Researcher: The target is a bacterial DUF503 domain-containing protein: MIVGVQIELFLPACQNLKEKRAIVKSLIAKLRSRFNVSAAEVAYYEQWQRTVLGIAAVANEMSFLQQEMQAVVRFVENHPDAELIRVDTEYYE

The starting nanobody is: QVQLVESGGALVQPGGSLRLSCAASGFDFSNFNVNWYRQAPGKEREWVAAINYYRGLTTYEDSVKGRFTISRDDARNTVYLQMNSLKPEDTAVYYCAAREVVLDSGDPDIDTSIHWGQGTQVTVSS

Here is the predicted structure of the unmutated complex.
Amino acid sequence: MIVGVQIELFLPACQNLKEKRAIVKSLIAKLRSRFNVSAAEVAYYEQWQRTVLGIAAVANEMSFLQQEMQAVVRFVENHPDAELIRVDTEYYE
Amino acid sequence: QVQLVESGGALVQPGGSLRLSCAASGFDFSNFNVNWYRQAPGKEREWVAAINYYRGLTTYEDSVKGRFTISRDDARNTVYLQMNSLKPEDTAVYYCAAREVVLDSGDPDIDTSIHWGQGTQVTVSS
């Protein structure tokens, strides 16, 4: 079973692409370190204050994937440098 | 029909305090991230503070940290910016901005645009 999540983020304090890319890179590294997921930026590469993260996981139980993705979203919600705008989740059984 | 109205801007002396309000009508702030911005004459608009929809996490621009406090009052559907120890460099038009958070609605047409208020003037001068 596979889950894909897209999380759109706004970076209210960000002032240039260098700052944006550092924030995004740090957040992706933290997601990979804390969770058993694949993660990448998937949209708005050239916008200073906007990004979409793509996150994916695989497991043999749907309830485990649901709990892990809830923890991922909560982790991102608590990140001080980024505001969550939109979460879109898709499951593949 | 969604409206944000800022109020509380005034002329104050250096070291003074003001509380700005951002009142929403046509929607409930409960699912929204709210930010304060300011714009001084001849300068670009800059971010000041944020309060997010999730547990009211707050963040501040470095120059206002410790002097400004953002808060929300759900009963009044209002977000506040308490500004203490005001300095001449805080002189600006202050804007609130609200953006809805969308969690797994399945509707790609939901508008997540930023809603802006009209602004309120803060002047810090002796």

How does it sit?

Modeller: All structures and binding effects here are computed, not measured. Numbering runs sequentially along each chain, without an antibody scheme. The binder's CDR3 lies along the target's L84–V87 strand, pairing backbones through its own V102 and D104. CDR1 meets target E83 and L84, CDR2 covers target E77, N78 and P80, and framework W47 rests on target P12 and A13.

Researcher: Taking this design as the template, should the binder mutation R99L be avoided?

Modeller: Yes, predicted binding drops sharply. In CDR3, R99 lies against target I85. The leucine variant cannot be placed reliably, so the cause is unclear.

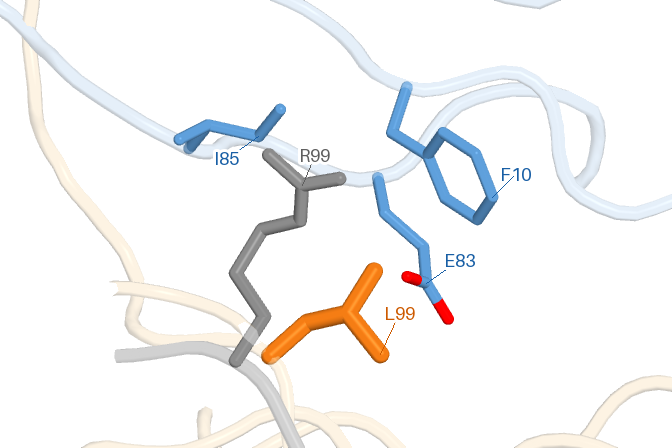
R99L overlaid on the template's pose, with the old side chain gray, the new one orange, and target F10, E83 and I85 blue. These views use one predicted model apiece and draw its polar contacts as dashes; the description keeps to bonds found in a majority of the models.

Researcher: Does N35P make the binder stick better?

Modeller: No, modelled binding is far worse. N35 in CDR1 hydrogen-bonds to target E83, and the variant finds no dependable pose. Proline cannot donate that bond and may also distort the backbone.

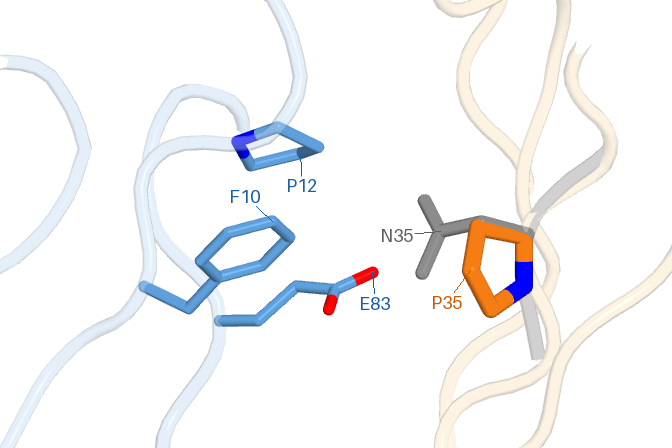
N35P overlaid on the template's pose, with target F10, P12 and E83.

Researcher: Quick check on Y53W: gain, loss, or wash?

Modeller: A predicted loss. Y53 in CDR2 rests against target E77 and hydrogen-bonds to it. Bulkier tryptophan may fit less well, though this variant's placement is uncertain.

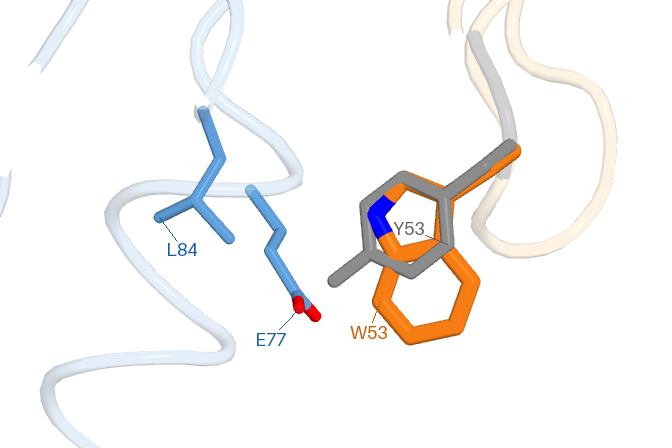
Y53W with target E77 and L84.

Researcher: What's the verdict on Y53F?

Modeller: Unfavourable, with much weaker predicted binding. Phenylalanine keeps the ring but lacks the hydroxyl that bonds to target E77. That suggests the polar tip matters, although no trustworthy pose confirms it.

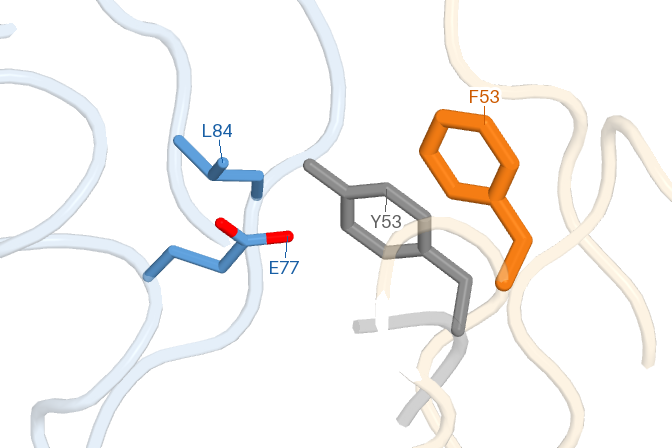
Y53F with target E77 and L84.

Researcher: Is Y54S favourable or unfavourable?

Modeller: Favourable in the prediction, so it enters the template. Y54 in CDR2 leans on target E77, whereas the small serine only grazes it. Reduced contact does not itself explain the gain.

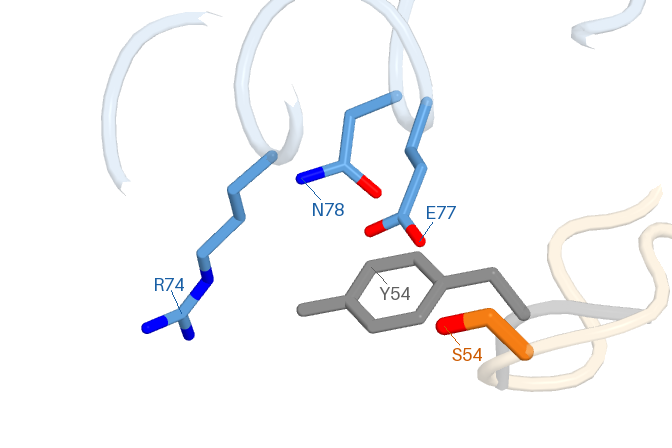
Y54S with target R74, E77 and N78.

Researcher: Is I110Y a gain-of-affinity mutation?

Modeller: No, it reduces computed affinity. This CDR3 position keeps its backbone hydrogen bond to target R86. However, binder V102 stops packing against R86, and binder D104 loses its packing on target V87 and its bond to the target's T89 backbone. The ring may shift the loop.

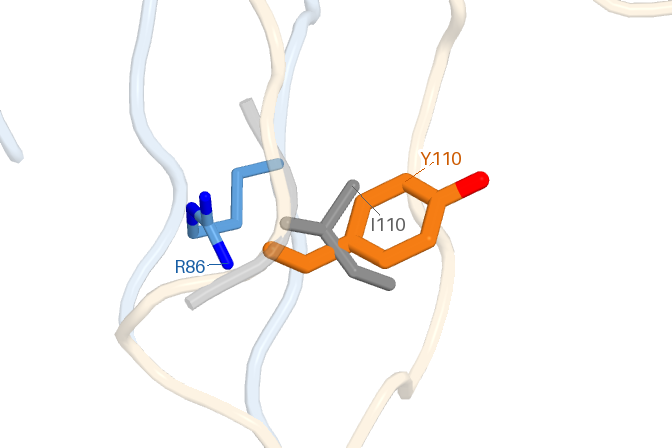
I110Y with target R86.

Researcher: Should I110R be avoided?

Modeller: Not necessarily; it is predicted to be neutral. The bond to target R86 persists, as a backbone contact can when the side chain changes. The template keeps isoleucine.

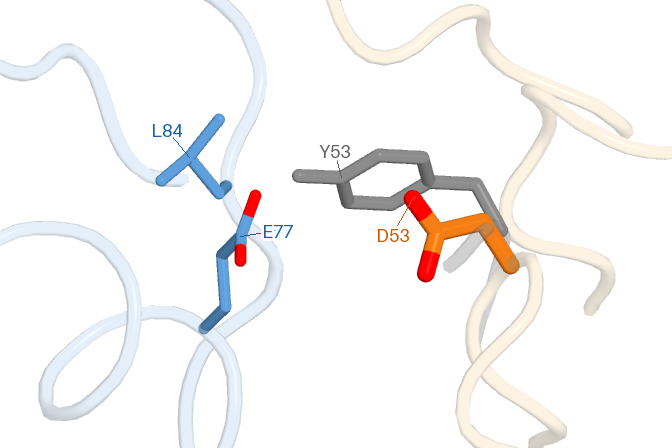
Y53D with target E77 and L84.

Researcher: Before going further with I110R, does the variant that precedes it, Y53D, make the binder stick better?

Modeller: No, predicted binding is far worse. Tyrosine's hydrogen bond and packing with target E77 give way to an uncertain pose. The short, negative aspartate probably repels that glutamate. I110R, by comparison, leaves the template's contacts intact.

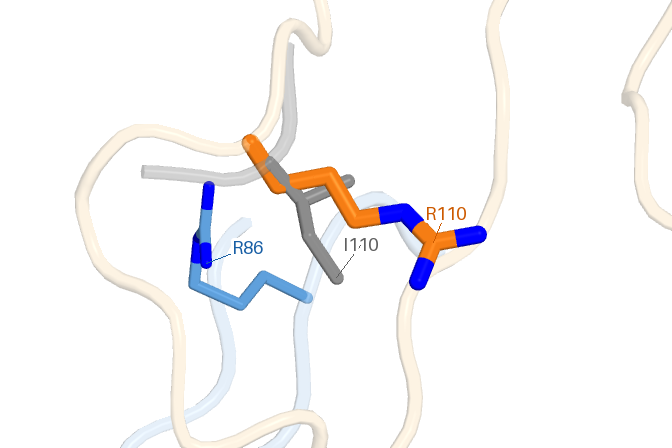
I110R with target R86.

Researcher: E100R: gain, loss, or wash?

Modeller: A computed gain, and it joins Y54S in the template. Either side chain at this CDR3 position only brushes target I85. Binder R99 gains packing against target F10, while binder N52 loses its bond to the target's E77 backbone and binder D104 its packing on target V87. The benefit seems indirect.

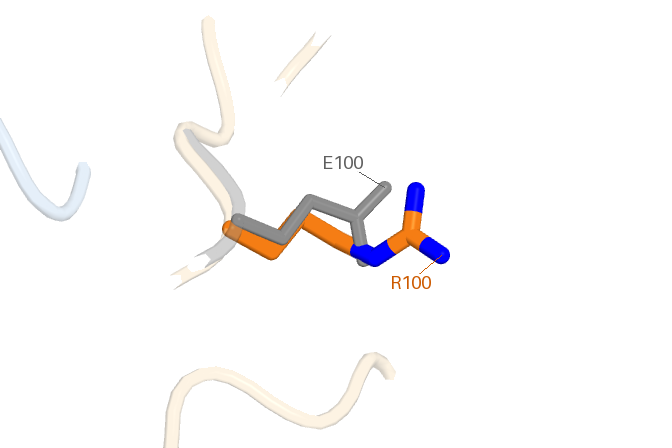
E100R, with no target residue close enough to draw.

Researcher: What's the verdict on V102Q?

Modeller: Unfavourable, with weaker predicted binding. Glutamine retains valine's backbone pairing with target I85 and V87 and its packing on target R86, adding a hydrogen bond to that arginine. Binder Y53 and S105 also gain contacts, with target L84 and T89 respectively. But backbone bonds from binder D104 to target V87 and binder I110 to target R86 disappear. Branched valine may better support the strand-like shape here.

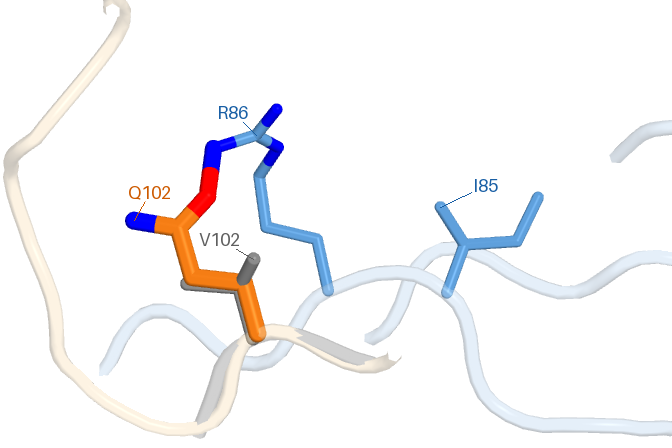
V102Q with target I85 and R86.

Researcher: Is Y53D favourable or unfavourable now that the template carries E100R?

Modeller: Strongly unfavourable in the model. Tyrosine's packing and hydrogen bond with target E77 are replaced by a negative charge close to that glutamate, consistent with repulsion.

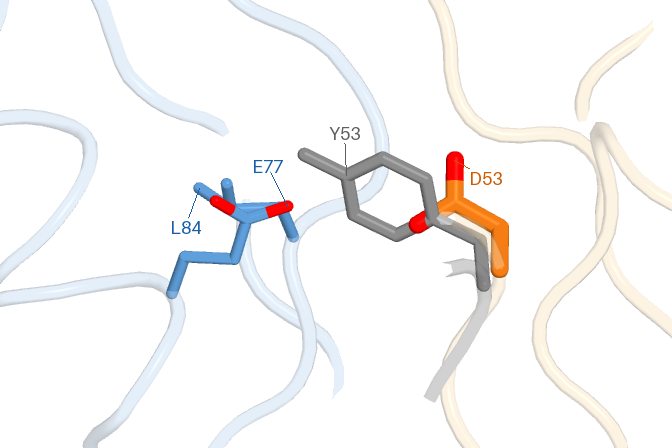
Y53D with target E77 and L84.

Researcher: Does T59L raise affinity?

Modeller: No, predicted affinity falls. Both residues at this CDR2 position touch target P80, but binder Y37 loses its bond to the target's P12 backbone, and binder R99 and V101 come away from target F10 and L84. The larger leucine may nudge the binder out of position.

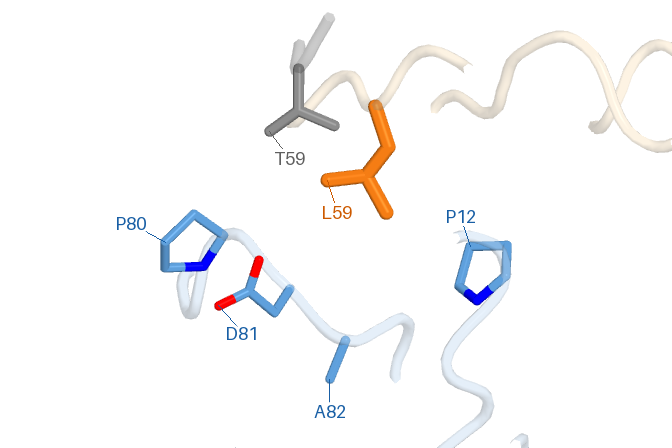
T59L with target P12, P80, D81 and A82.

Researcher: Should V101I be avoided?

Modeller: Yes, modelled binding drops. Isoleucine sits against target L84 as valine does, but its CDR3 neighbours R99 and I114 lose their packing on target F10. There may be little room for an extra carbon.

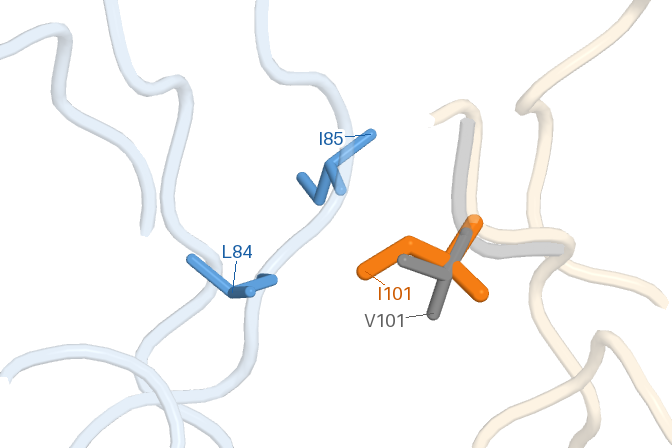
V101I with target L84 and I85.

Researcher: Does N52K make the binder stick better?

Modeller: Yes, predicted binding improves, and the template takes it. In CDR2, N52 hardly reaches target E77, whereas lysine hydrogen-bonds to the backbone of target E77, H79 and A82. Its long, positive side chain probably suits the carbonyl oxygens exposed where the helix ends. The gain comes despite binder R99 nearing the like-charged target R50, and binder D104 losing its backbone pairing with target V87.

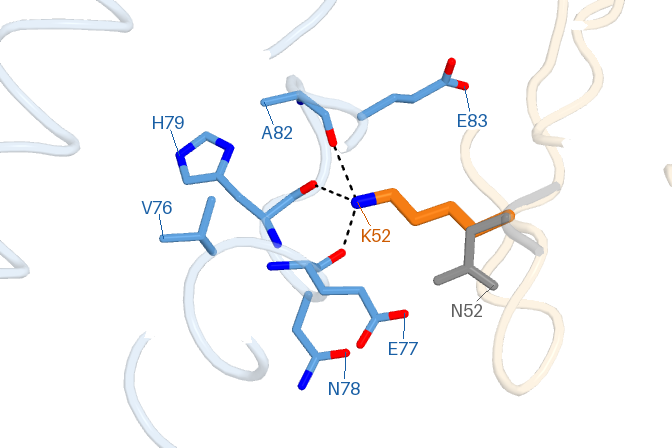
N52K with target V76, E77, N78, H79, A82 and E83.

Researcher: Quick check on S54Y: gain, loss, or wash?

Modeller: A predicted wash, so serine stays. Tyrosine restores packing against target E77, which serine scarcely touches, without evident benefit. Serine's earlier advantage may depend on the surrounding sequence.

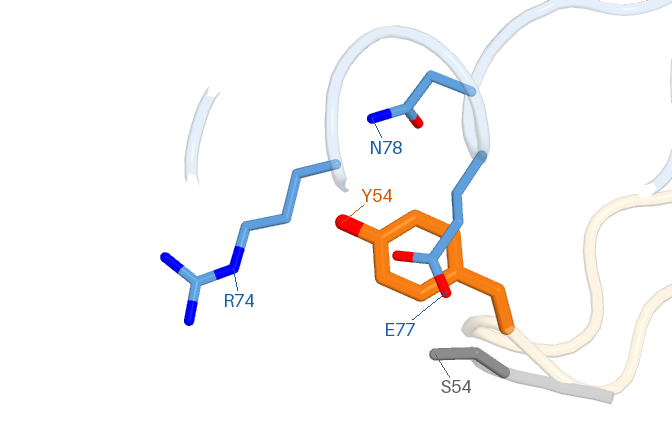
S54Y with target R74, E77 and N78.

Researcher: What's the verdict on N35R?

Modeller: Unfavourable, with far weaker computed binding. In this template, N35 touches target P12 and hydrogen-bonds to target E83. Arginine presses against target F10 and E83 and forms a salt bridge with the latter, while binder R99 moves away from target R50. Yet binder Y37 loses its bond to target P12, and binder I114 its contact with target F10. Crowding probably outweighs the charge pairing.

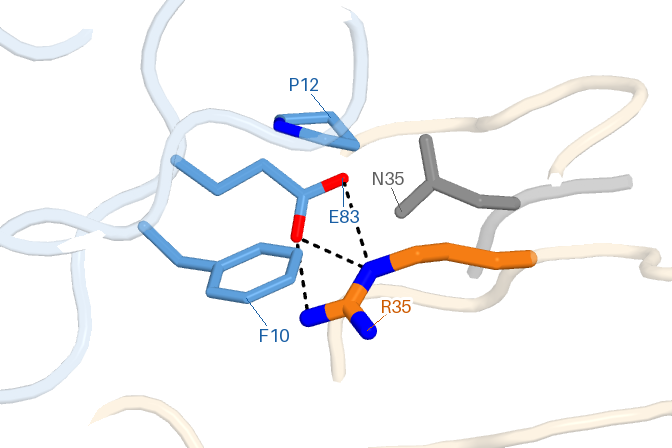
N35R with target F10, P12 and E83.

Researcher: Is Y53R favourable or unfavourable?

Modeller: Neither; it looks neutral in the prediction, and tyrosine stays. Here Y53 simply rests on target E77, while arginine makes a salt bridge to it, and binder R99 no longer lies close to target R50. The charge pair may compensate for losing the ring.

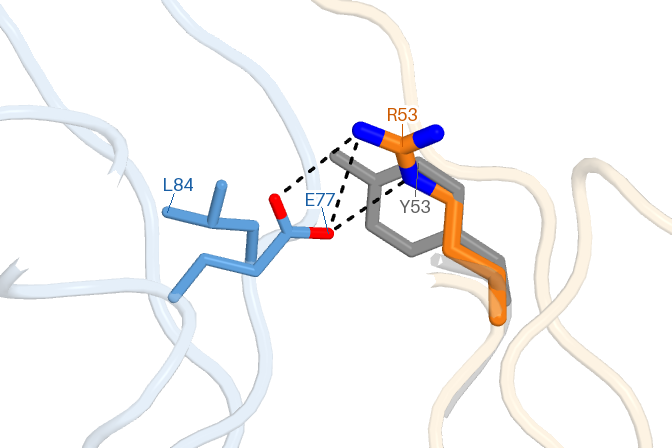
Y53R with target E77 and L84.

Researcher: Which variant ranks highest overall?

Modeller: N52K+Y54S+E100R, which has a confidently modelled interface and is predicted to bind far better than the start: QVQLVESGGALVQPGGSLRLSCAASGFDFSNFNVNWYRQAPGKEREWVAAIKYSRGLTTYEDSVKGRFTISRDDARNTVYLQMNSLKPEDTAVYYCAARRVVLDSGDPDIDTSIHWGQGTQVTVSS

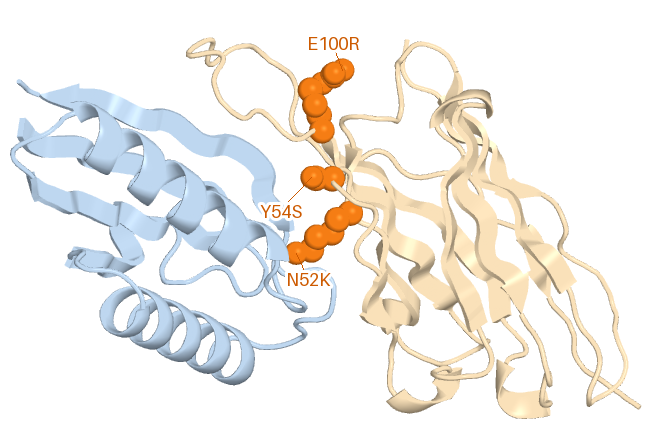
The whole final complex, with the target pale blue, the binder pale orange and side chains that differ from the start as orange spheres.

Researcher: What does this target want from a binder?

Modeller: The predictions favour a CDR3 paired with the target's L84–V87 strand, with valines at binder positions 101 and 102, binder R99 against target I85, and binder I114 against target F10. They prefer arginine to glutamate at binder position 100, despite little direct contact.

In CDR2, they favour a long, positive K52 reaching the backbone at the target's helix end, and a compact T59. Binder position 53 suits tyrosine or arginine, both able to offer target E77 a hydrogen bond, while a small serine suffices at 54. Binder N33 and N35 hold target E83, with framework Y37 and W47 at target P12.

On the binder, the predictions argue against aspartate, phenylalanine or tryptophan at 53, proline or arginine at 35, leucine at 59 or 99, isoleucine at 101, glutamine at 102 and tyrosine at 110. An added hydrogen bond or salt bridge has to be weighed against what it displaces.